# Nanobody interface review: PqqA binding protein

The target is the PqqA binding protein from Hyphomicrobiales.

Target sequence: MSGEAPPLSPAVVPRLPRGVRFSRDEARGRFVLLAPERILEPDEIAVEILRRIDGEATLGEIVDQLARDFAAPREEVAADVEEFLRGLNEKGMIEL

Starting nanobody, numbered sequentially along the chain: QVQLVESGGGLVQAGGSLRLSCVVSGSTFSGYEIGWYRQAPGKQRELVAAIAAFGRTEYVDSVKGRFTISKDNAKKTVYLQMNSLKPEDTADYFCNLRDDFFGKDEVWGQGTQVTVSS

This is the structural model for those sequences.
Amino acid sequence: MSGEAPPLSPAVVPRLPRGVRFSRDEARGRFVLLAPERILEPDEIAVEILRRIDGEATLGEIVDQLARDFAAPREEVAADVEEFLRGLNEKGMIEL
Amino acid sequence: QVQLVESGGGLVQAGGSLRLSCVVSGSTFSGYEIGWYRQAPGKQRELVAAIAAFGRTEYVDSVKGRFTISKDNAKKTVYLQMNSLKPEDTADYFCNLRDDFFGKDEVWGQGTQVTVSS
Repeated sequence: MSGEAPPLSPAVVPRLPRGVRFSRDEARGRFVLLAPERILEPDEIAVEILRRIDGEATLGEIVDQLARDFAAPREEVAADVEEFLRGLNEKGMIEL
Repeated sequence: QVQLVESGGGLVQAGGSLRLSCVVSGSTFSGYEIGWYRQAPGKQRELVAAIAAFGRTEYVDSVKGRFTISKDNAKKTVYLQMNSLKPEDTADYFCNLRDDFFGKDEVWGQGTQVTVSS
């Protein structure tokens, strides 16, 4: 029997760990997520989530901003953001 | 492993309706673009409708106003409601999951046949 992970607290403040950077690749005109052993190229949605990860905004605030900015249903935005953060956390590329 | 299972196809008279379901299992559902594609015999597979992260939808012109894509995050299911069906809608319908935030990985279902008779 496998269980689903519990929802992340809306009070959590995501931040990039030391050695991980979200940066613009000026030569290619796109964003990258840089880590010690690899470079990841986020898609358009991942970029928009990463833009709002500043080490100060809570998950709840990030979801509110995205739902407003994209005129999107908050529940769907929350599910997508949480899934993104869990995926990054499994990769060791975000601290929650 | 991510798996996609389509259902809801069948034989229907022109003007009728069908609702296709695509159940996603394995790992992740949120954050992906999930789409319905179709392929008639001897033709290339074409996009019918897609629902992206944050709920944005896209449709091929020939189905606009007749088909509606939607999703249920709790059930990890994407639906295609097909109304006012026409014989040219006859095809094998496939659901597709793409983009894992960092790449172009794709997963396809096995397909479900829709036959629209006149």

All structures and effects on binding described here come from computational prediction, and none from laboratory measurement.

## The binder's CDR2 and CDR3

Trial 1 makes F54Y in CDR2, which is predicted to reduce affinity relative to the starting design. The change adds a hydroxyl to the ring. Neither version settles into a reliable pose, so contacts cannot explain the loss. The start remains the working design.

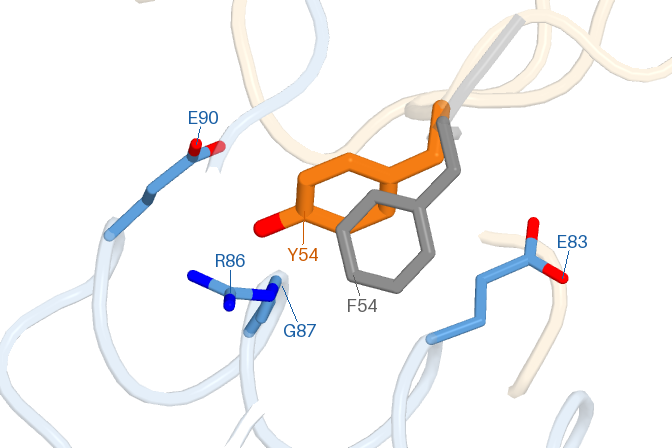
F54Y near target E83, R86, G87 and E90, with the old binder laid onto the new pose, the old side chain gray, the new one orange and target residues blue. Each close-up shows one of several predicted models, with close polar atoms joined by dashes; the description keeps to bonds found in a majority of the models.

Trial 2 makes F101L in CDR3, and predicted binding goes down. Leucine keeps the position hydrophobic but gives up the flat ring. The placement is still too uncertain to show why that matters, and F101 stays.

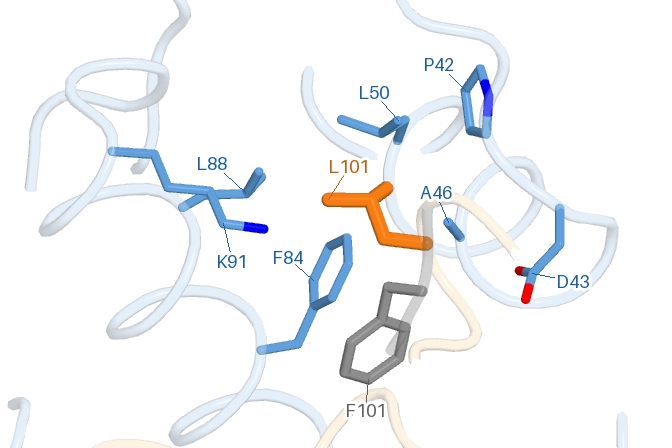
F101L with target P42, D43, A46, L50, F84, L88 and K91.

In trial 3, F101V + F102L decreases the binder's predicted affinity. Two neighboring CDR3 rings become smaller aliphatic groups, again without a dependable pose to interpret. Both phenylalanines are retained.

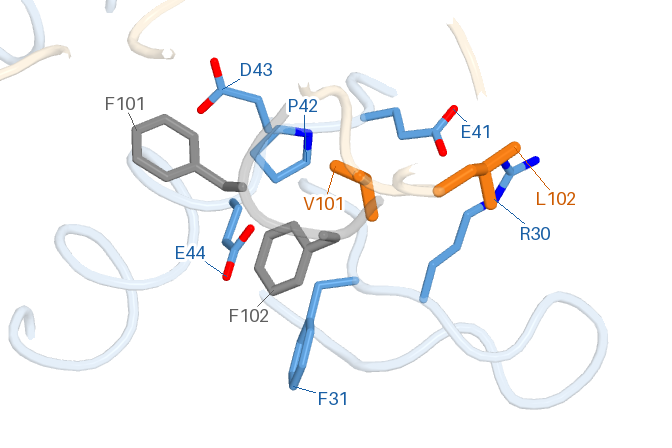
F101V + F102L near target R30, F31 and E41 through E44, with the old binder laid onto the new pose.

Trial 4 makes R56F in CDR2, which is predicted to enhance affinity greatly. The binder now has a defined pose, with the new ring resting against target F70. Phenylalanine probably suits this aromatic neighbor better than a flexible, charged arginine does. In this pose, binder F54 and F102 each lie against a group of hydrophobic target residues. R56F enters the working design.

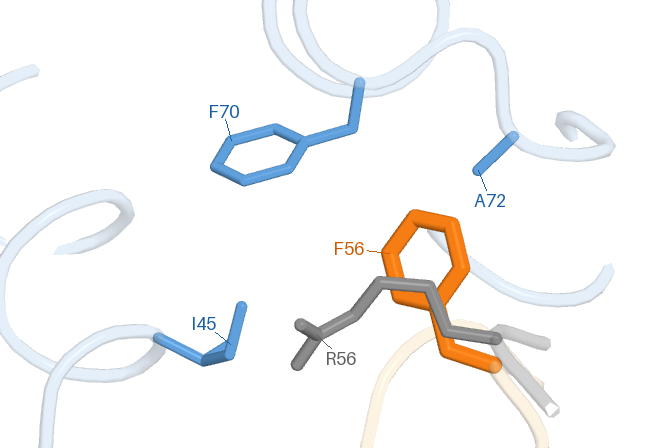
R56F with target I45, F70 and A72.

## CDR1, the loop aromatics and the surface around target D80

Trial 5 combines G31V + F102L, and the predicted direction for binding is downward. In CDR1, G31 only grazes target D80, whereas valine packs against D80 and F84. In CDR3, leucine gives up the ring's contacts with target L33, L40, P42, F84 and L88 and meets K91 instead. Leaving that hydrophobic patch is a plausible cost, although the two changes cannot be separated. Neither is kept.

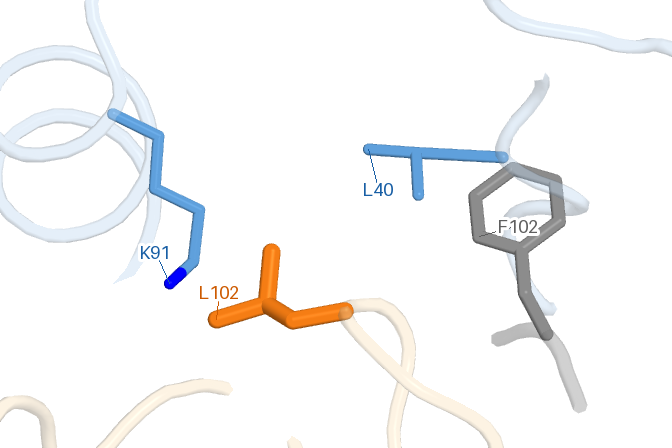
F102L with target L40 and K91, with the old binder laid onto the new pose.

In trial 6, F54I sharply decreases predicted affinity. Binder F54 packs against target I45, I49, L66, F70, V77 and D80, and a backbone hydrogen bond also links it to D80. With isoleucine, the pose becomes uncertain. Hydrophobicity alone seems insufficient here, perhaps because a short, branched side chain cannot span the pocket as the ring does. F54 stays.

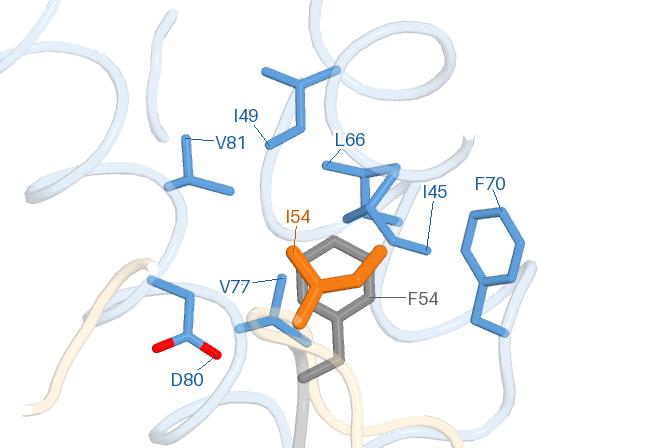
F54I with target I45, I49, L66, F70, V77, D80 and V81.

Trial 7 pairs G31Y + F54Y and is predicted to bind far more weakly than the working design. No reliable pose survives, leaving both the light touch of G31 on target D80 and the packing of F54 unsupported. A large ring in place of glycine could crowd the interface, and a hydroxyl at 54 could be hard to bury among nonpolar residues. Either might be responsible, and both are dropped.

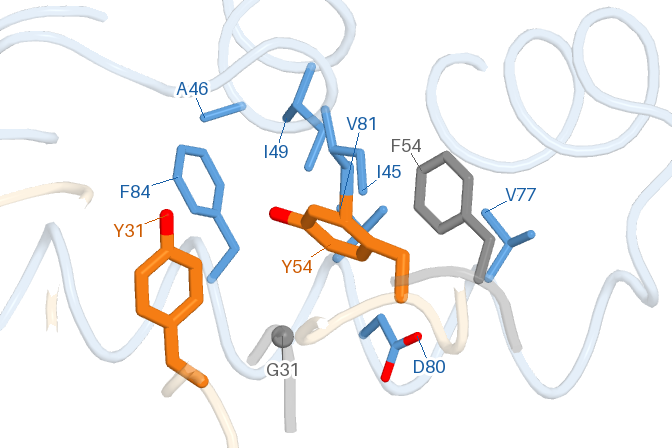
G31Y + F54Y with target I45, A46, I49, V77, D80, V81 and F84.

Trial 8 makes S30L + A53P, and predicted binding falls. In CDR1, serine sits against target E83, which the larger leucine hardly reaches. In CDR2, proline trades alanine's contact with target I45 for one with D80. Proline also restricts the backbone immediately before binder F54, which may disturb that ring's placement. The loss cannot be assigned to either change, and the working design stands.

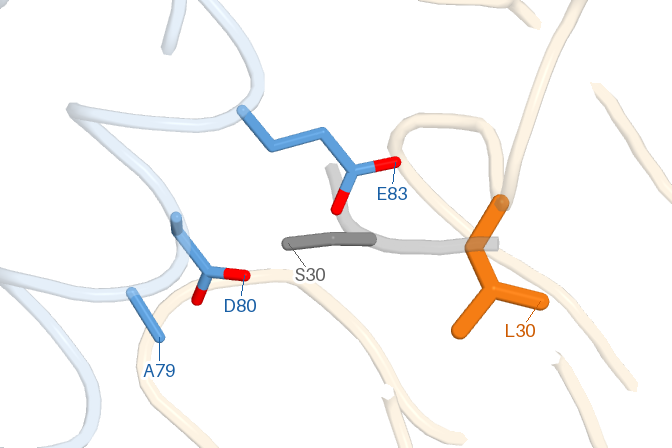
S30L with target A79, D80 and E83.

In trial 9, S30A + D100A greatly increases predicted affinity. Alanine at 30 keeps the contact with target E83 and adds A79. In CDR3, D100 holds a negative charge close to target D43, while its replacement is neutral and only brushes that residue. Binder F56 also picks up target A72. Relief of charge repulsion and a snug fit for the small methyl group are both reasonable explanations, though neither is isolated. Both changes are carried forward.

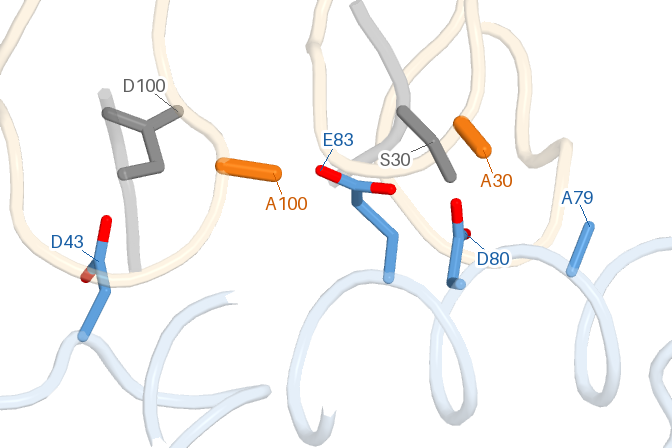
S30A + D100A with target D43, A79, D80 and E83.

## Target L40 through I45 and the surrounding contacts

Trial 10 makes F102I, which is predicted to reduce affinity severely. The phenylalanine packs against target L40, E41, P42, F84 and L88, whereas isoleucine is left with a backbone-to-backbone hydrogen bond to E41. The pose shifts. Binder A53, F54 and K71 gain contacts around target D80 and V81, but binder A30 loses A79, G31 loses its backbone hydrogen bond to D80, and F56 loses A72. The ring at 102 appears to help position the whole binder, and it stays.

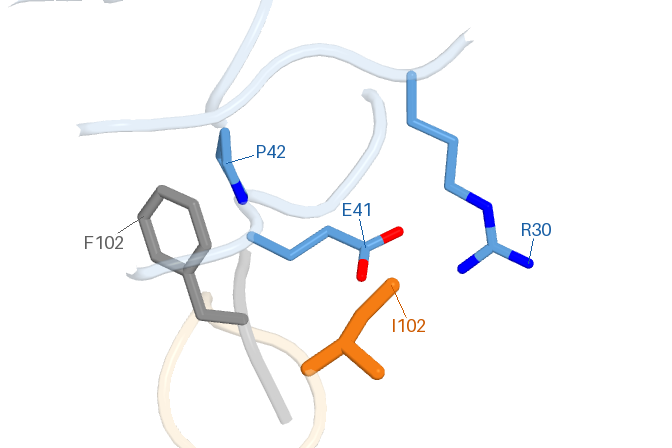
F102I near target R30, E41 and P42, with the old binder laid onto the new pose.

Trial 11 makes Y32H + A53S, and predicted binding rises. Neither residue at CDR1 position 32 touches the target consistently, and serine at 53 packs against target I45 just as alanine does. Elsewhere, binder F101 gains a backbone hydrogen bond to target D43, binder E33 approaches the like charge of D43, and F56 loses target A72. These mixed shifts do not clearly explain the gain, which may come from a small adjustment of the loops. Both changes join the working design.

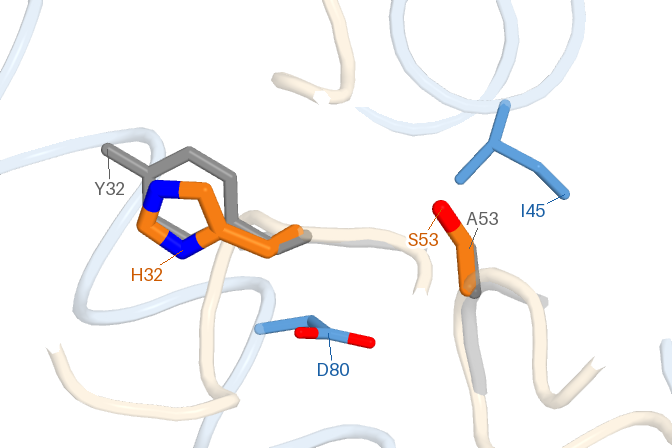
Y32H + A53S with target I45 and D80.

In trial 12, A30S + F102W decreases predicted affinity. Serine at 30 keeps target E83 but loses A79. Tryptophan holds most of the patch occupied by F102, namely target L40, E41, P42, F84 and L88, but loses L33. Binder F54 also parts from target I49. Packing thus thins in several places, and neither change is kept.

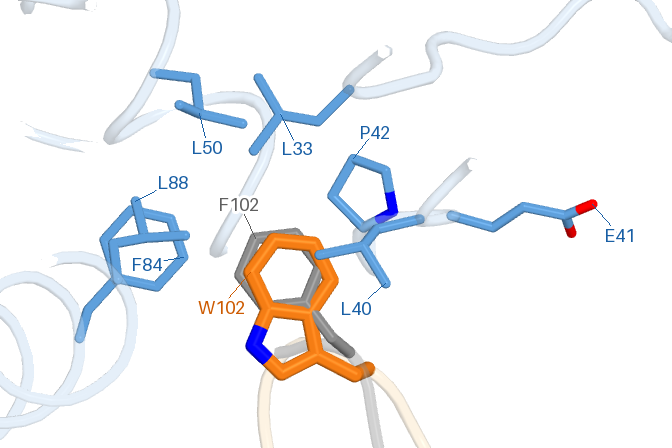
F102W with target L33, L40, E41, P42, L50, F84 and L88.

Trial 13 combines T57I + F102W and is predicted to leave affinity about the same. CDR2 position 57 has no stable target contact with either side chain. Tryptophan again loses target L33, and F54 again loses I49. Binder F56 gains target A72, F101 gains E83 but loses a hydrogen bond to D43, and binder E33 moves away from D43.

Tryptophan therefore seems tolerable at 102. That points to A30S as the cost in trial 12, unless T57I is compensating here. The working design is unchanged.

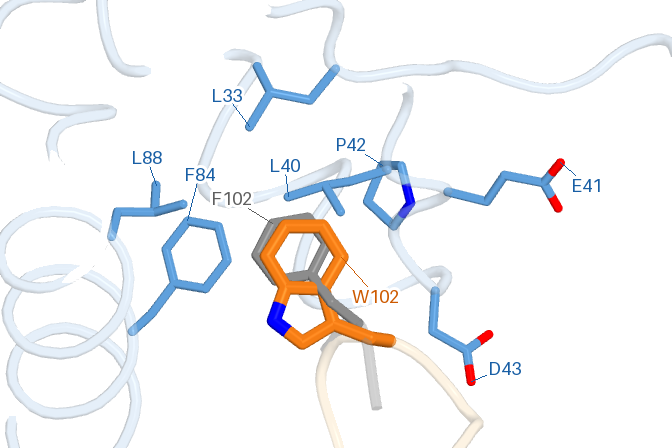
F102W with target L33, L40, E41, P42, D43, F84 and L88.

## The contacts along target F70 through L88

Trial 14 makes F56P, and predicted binding drops steeply. Proline loses the ring's contact with target F70 and finds no steady replacement. Binder S53 moves from target I45 to E76 and D80, and F54 loses its backbone hydrogen bond to D80. New hydrogen bonds from binder S53 and N73, and less crowding between binder E33 and target D43, do not make up for this. Both the missing ring and a constrained CDR2 backbone probably contribute. F56 is retained.

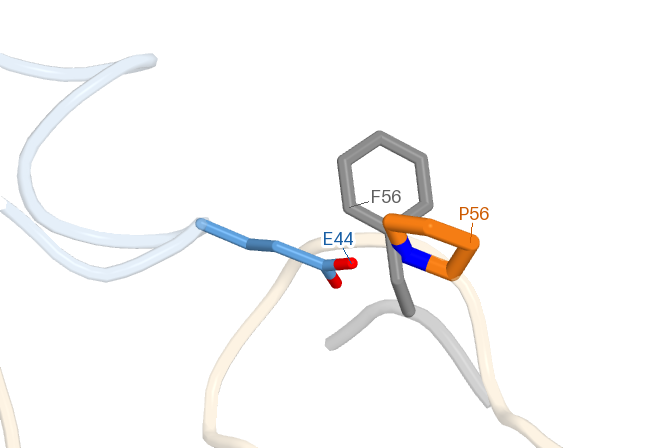
F56P near target E44, with the old binder laid onto the new pose.

In trial 15, F102Y greatly decreases predicted affinity. Tyrosine leaves target L33, L40, F84 and L88 and lies along E41, P42 and D43, with a backbone hydrogen bond to E41. The pose shifts much as it does with isoleucine: binder A30 loses target A79, G31 loses its bond to D80, and framework K71 swaps its salt bridge from target E76 to D80. The nonpolar patch probably cannot accommodate a hydroxyl at the tip of the ring. F102 stays.

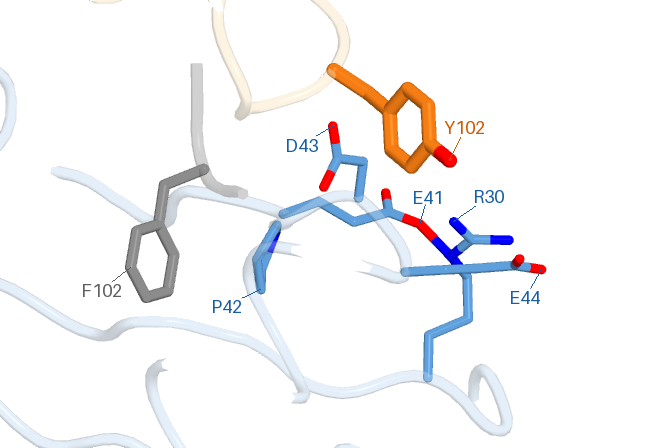
F102Y near target R30 and E41 through E44, with the old binder laid onto the new pose.

Trial 16 makes A30I, which is predicted to weaken binding greatly. Isoleucine touches the same target residues as alanine, A79 and E83, but the adjacent binder G31 loses its backbone hydrogen bond to target D80. The added bulk may hold CDR1 away from the helix, so an unchanged set of neighbors can conceal a poorer fit. A30 is kept.

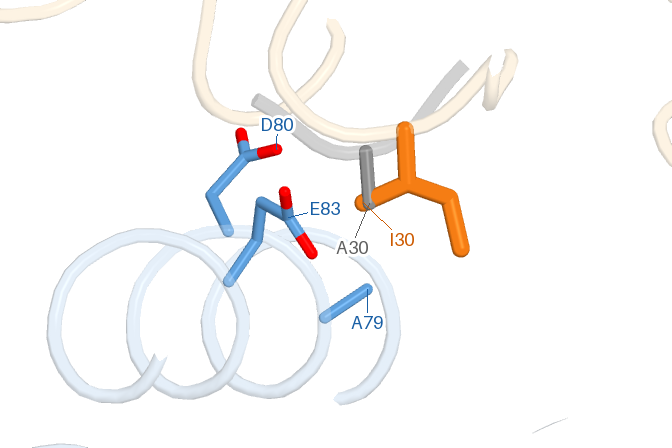
A30I with target A79, D80 and E83.

Trial 17 pairs F54Y + F101I, and predicted binding falls sharply. In the working design, F54 fills its pocket while F101 packs against target A46, I49, D80 and F84 and makes backbone hydrogen bonds with D43. The variant has no trustworthy pose. Altering two central rings together leaves the blame unresolved, although the result agrees with earlier losses at both positions. Neither change is adopted.

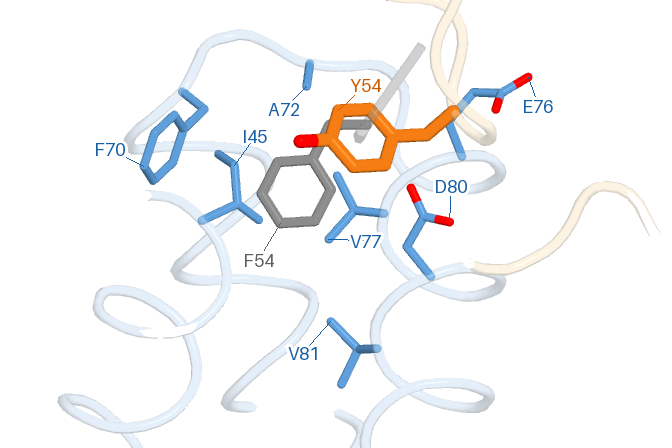
F54Y with target I45, F70, A72, E76, V77, D80 and V81, with the variant laid onto the earlier design's pose.

In trial 18, T28S + F101Y decreases predicted affinity. In CDR1, serine lacks threonine's methyl group and loses its contact with target E4. Tyrosine at 101 keeps the bonds to target D43 and the packing on A46 and F84. It exchanges packing on I49 and D80 for contact with I45 and a hydrogen bond to the D80 backbone. That new bond does not rescue the pair, though either change could carry the cost. Both are dropped.

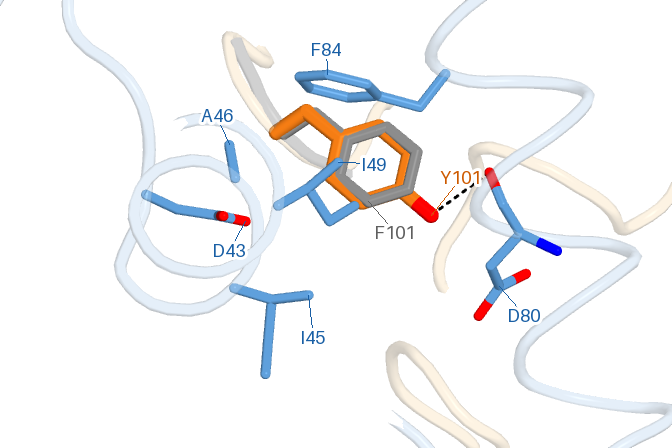
F101Y with target D43, I45, A46, I49, D80 and F84.

## What the target wants from a binder

The best design is the one from trial 11, carrying S30A + Y32H + A53S + R56F + D100A. It has a confidently modelled interface and is predicted to bind far better than the start.

Its sequence: QVQLVESGGGLVQAGGSLRLSCVVSGSTFAGHEIGWYRQAPGKQRELVAAIASFGFTEYVDSVKGRFTISKDNAKKTVYLQMNSLKPEDTADYFCNLRDAFFGKDEVWGQGTQVTVSS

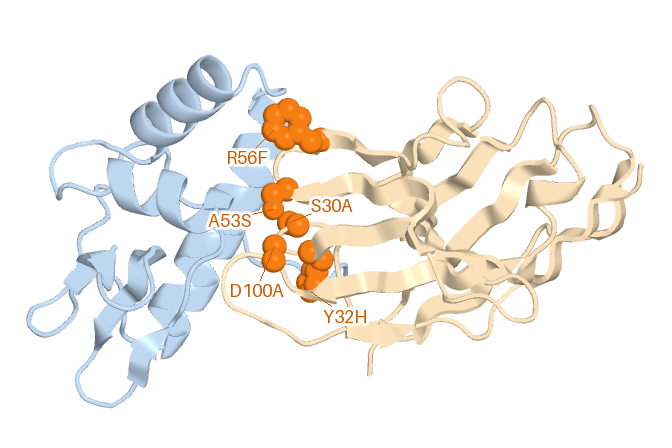
The final complex, with the target pale blue, the binder pale orange and side chains that differ from the start as orange spheres.

The predictions favor an interface carried by four binder phenylalanines. F54 fills the pocket formed by target I45, I49, L66, F70 and V77, and F56 rests on target F70. F101 lies against target A46, I49 and F84 while bonding to D43 through the backbone. F102 covers target L33, L40, P42, F84 and L88. Every variant with an aliphatic residue or tyrosine at 54, 101 or 102 fares worse, although several carry a second change. Tryptophan at 102 can be tolerated but shows no advantage.

Beside target A79, D80 and E83, the predictions favor small binder residues: alanine at 30 and glycine at 31, whose backbone bonds to D80. They also favor alanine over aspartate at binder position 100, near target D43, and histidine at 32 with serine at 53, though each of these gains comes from a paired change. Binder T28 on target E4 and the salt bridge from binder K71 to target E76 are additional contacts. Binder E33 remains close to target D43, a possible repulsion that no trial tests directly.

The changes to avoid, on these predictions, are added bulk at binder positions 30 and 31, proline in CDR2, and substitutions that give up the rings' hydrophobic packing, even when they bring a new hydrogen bond or salt bridge.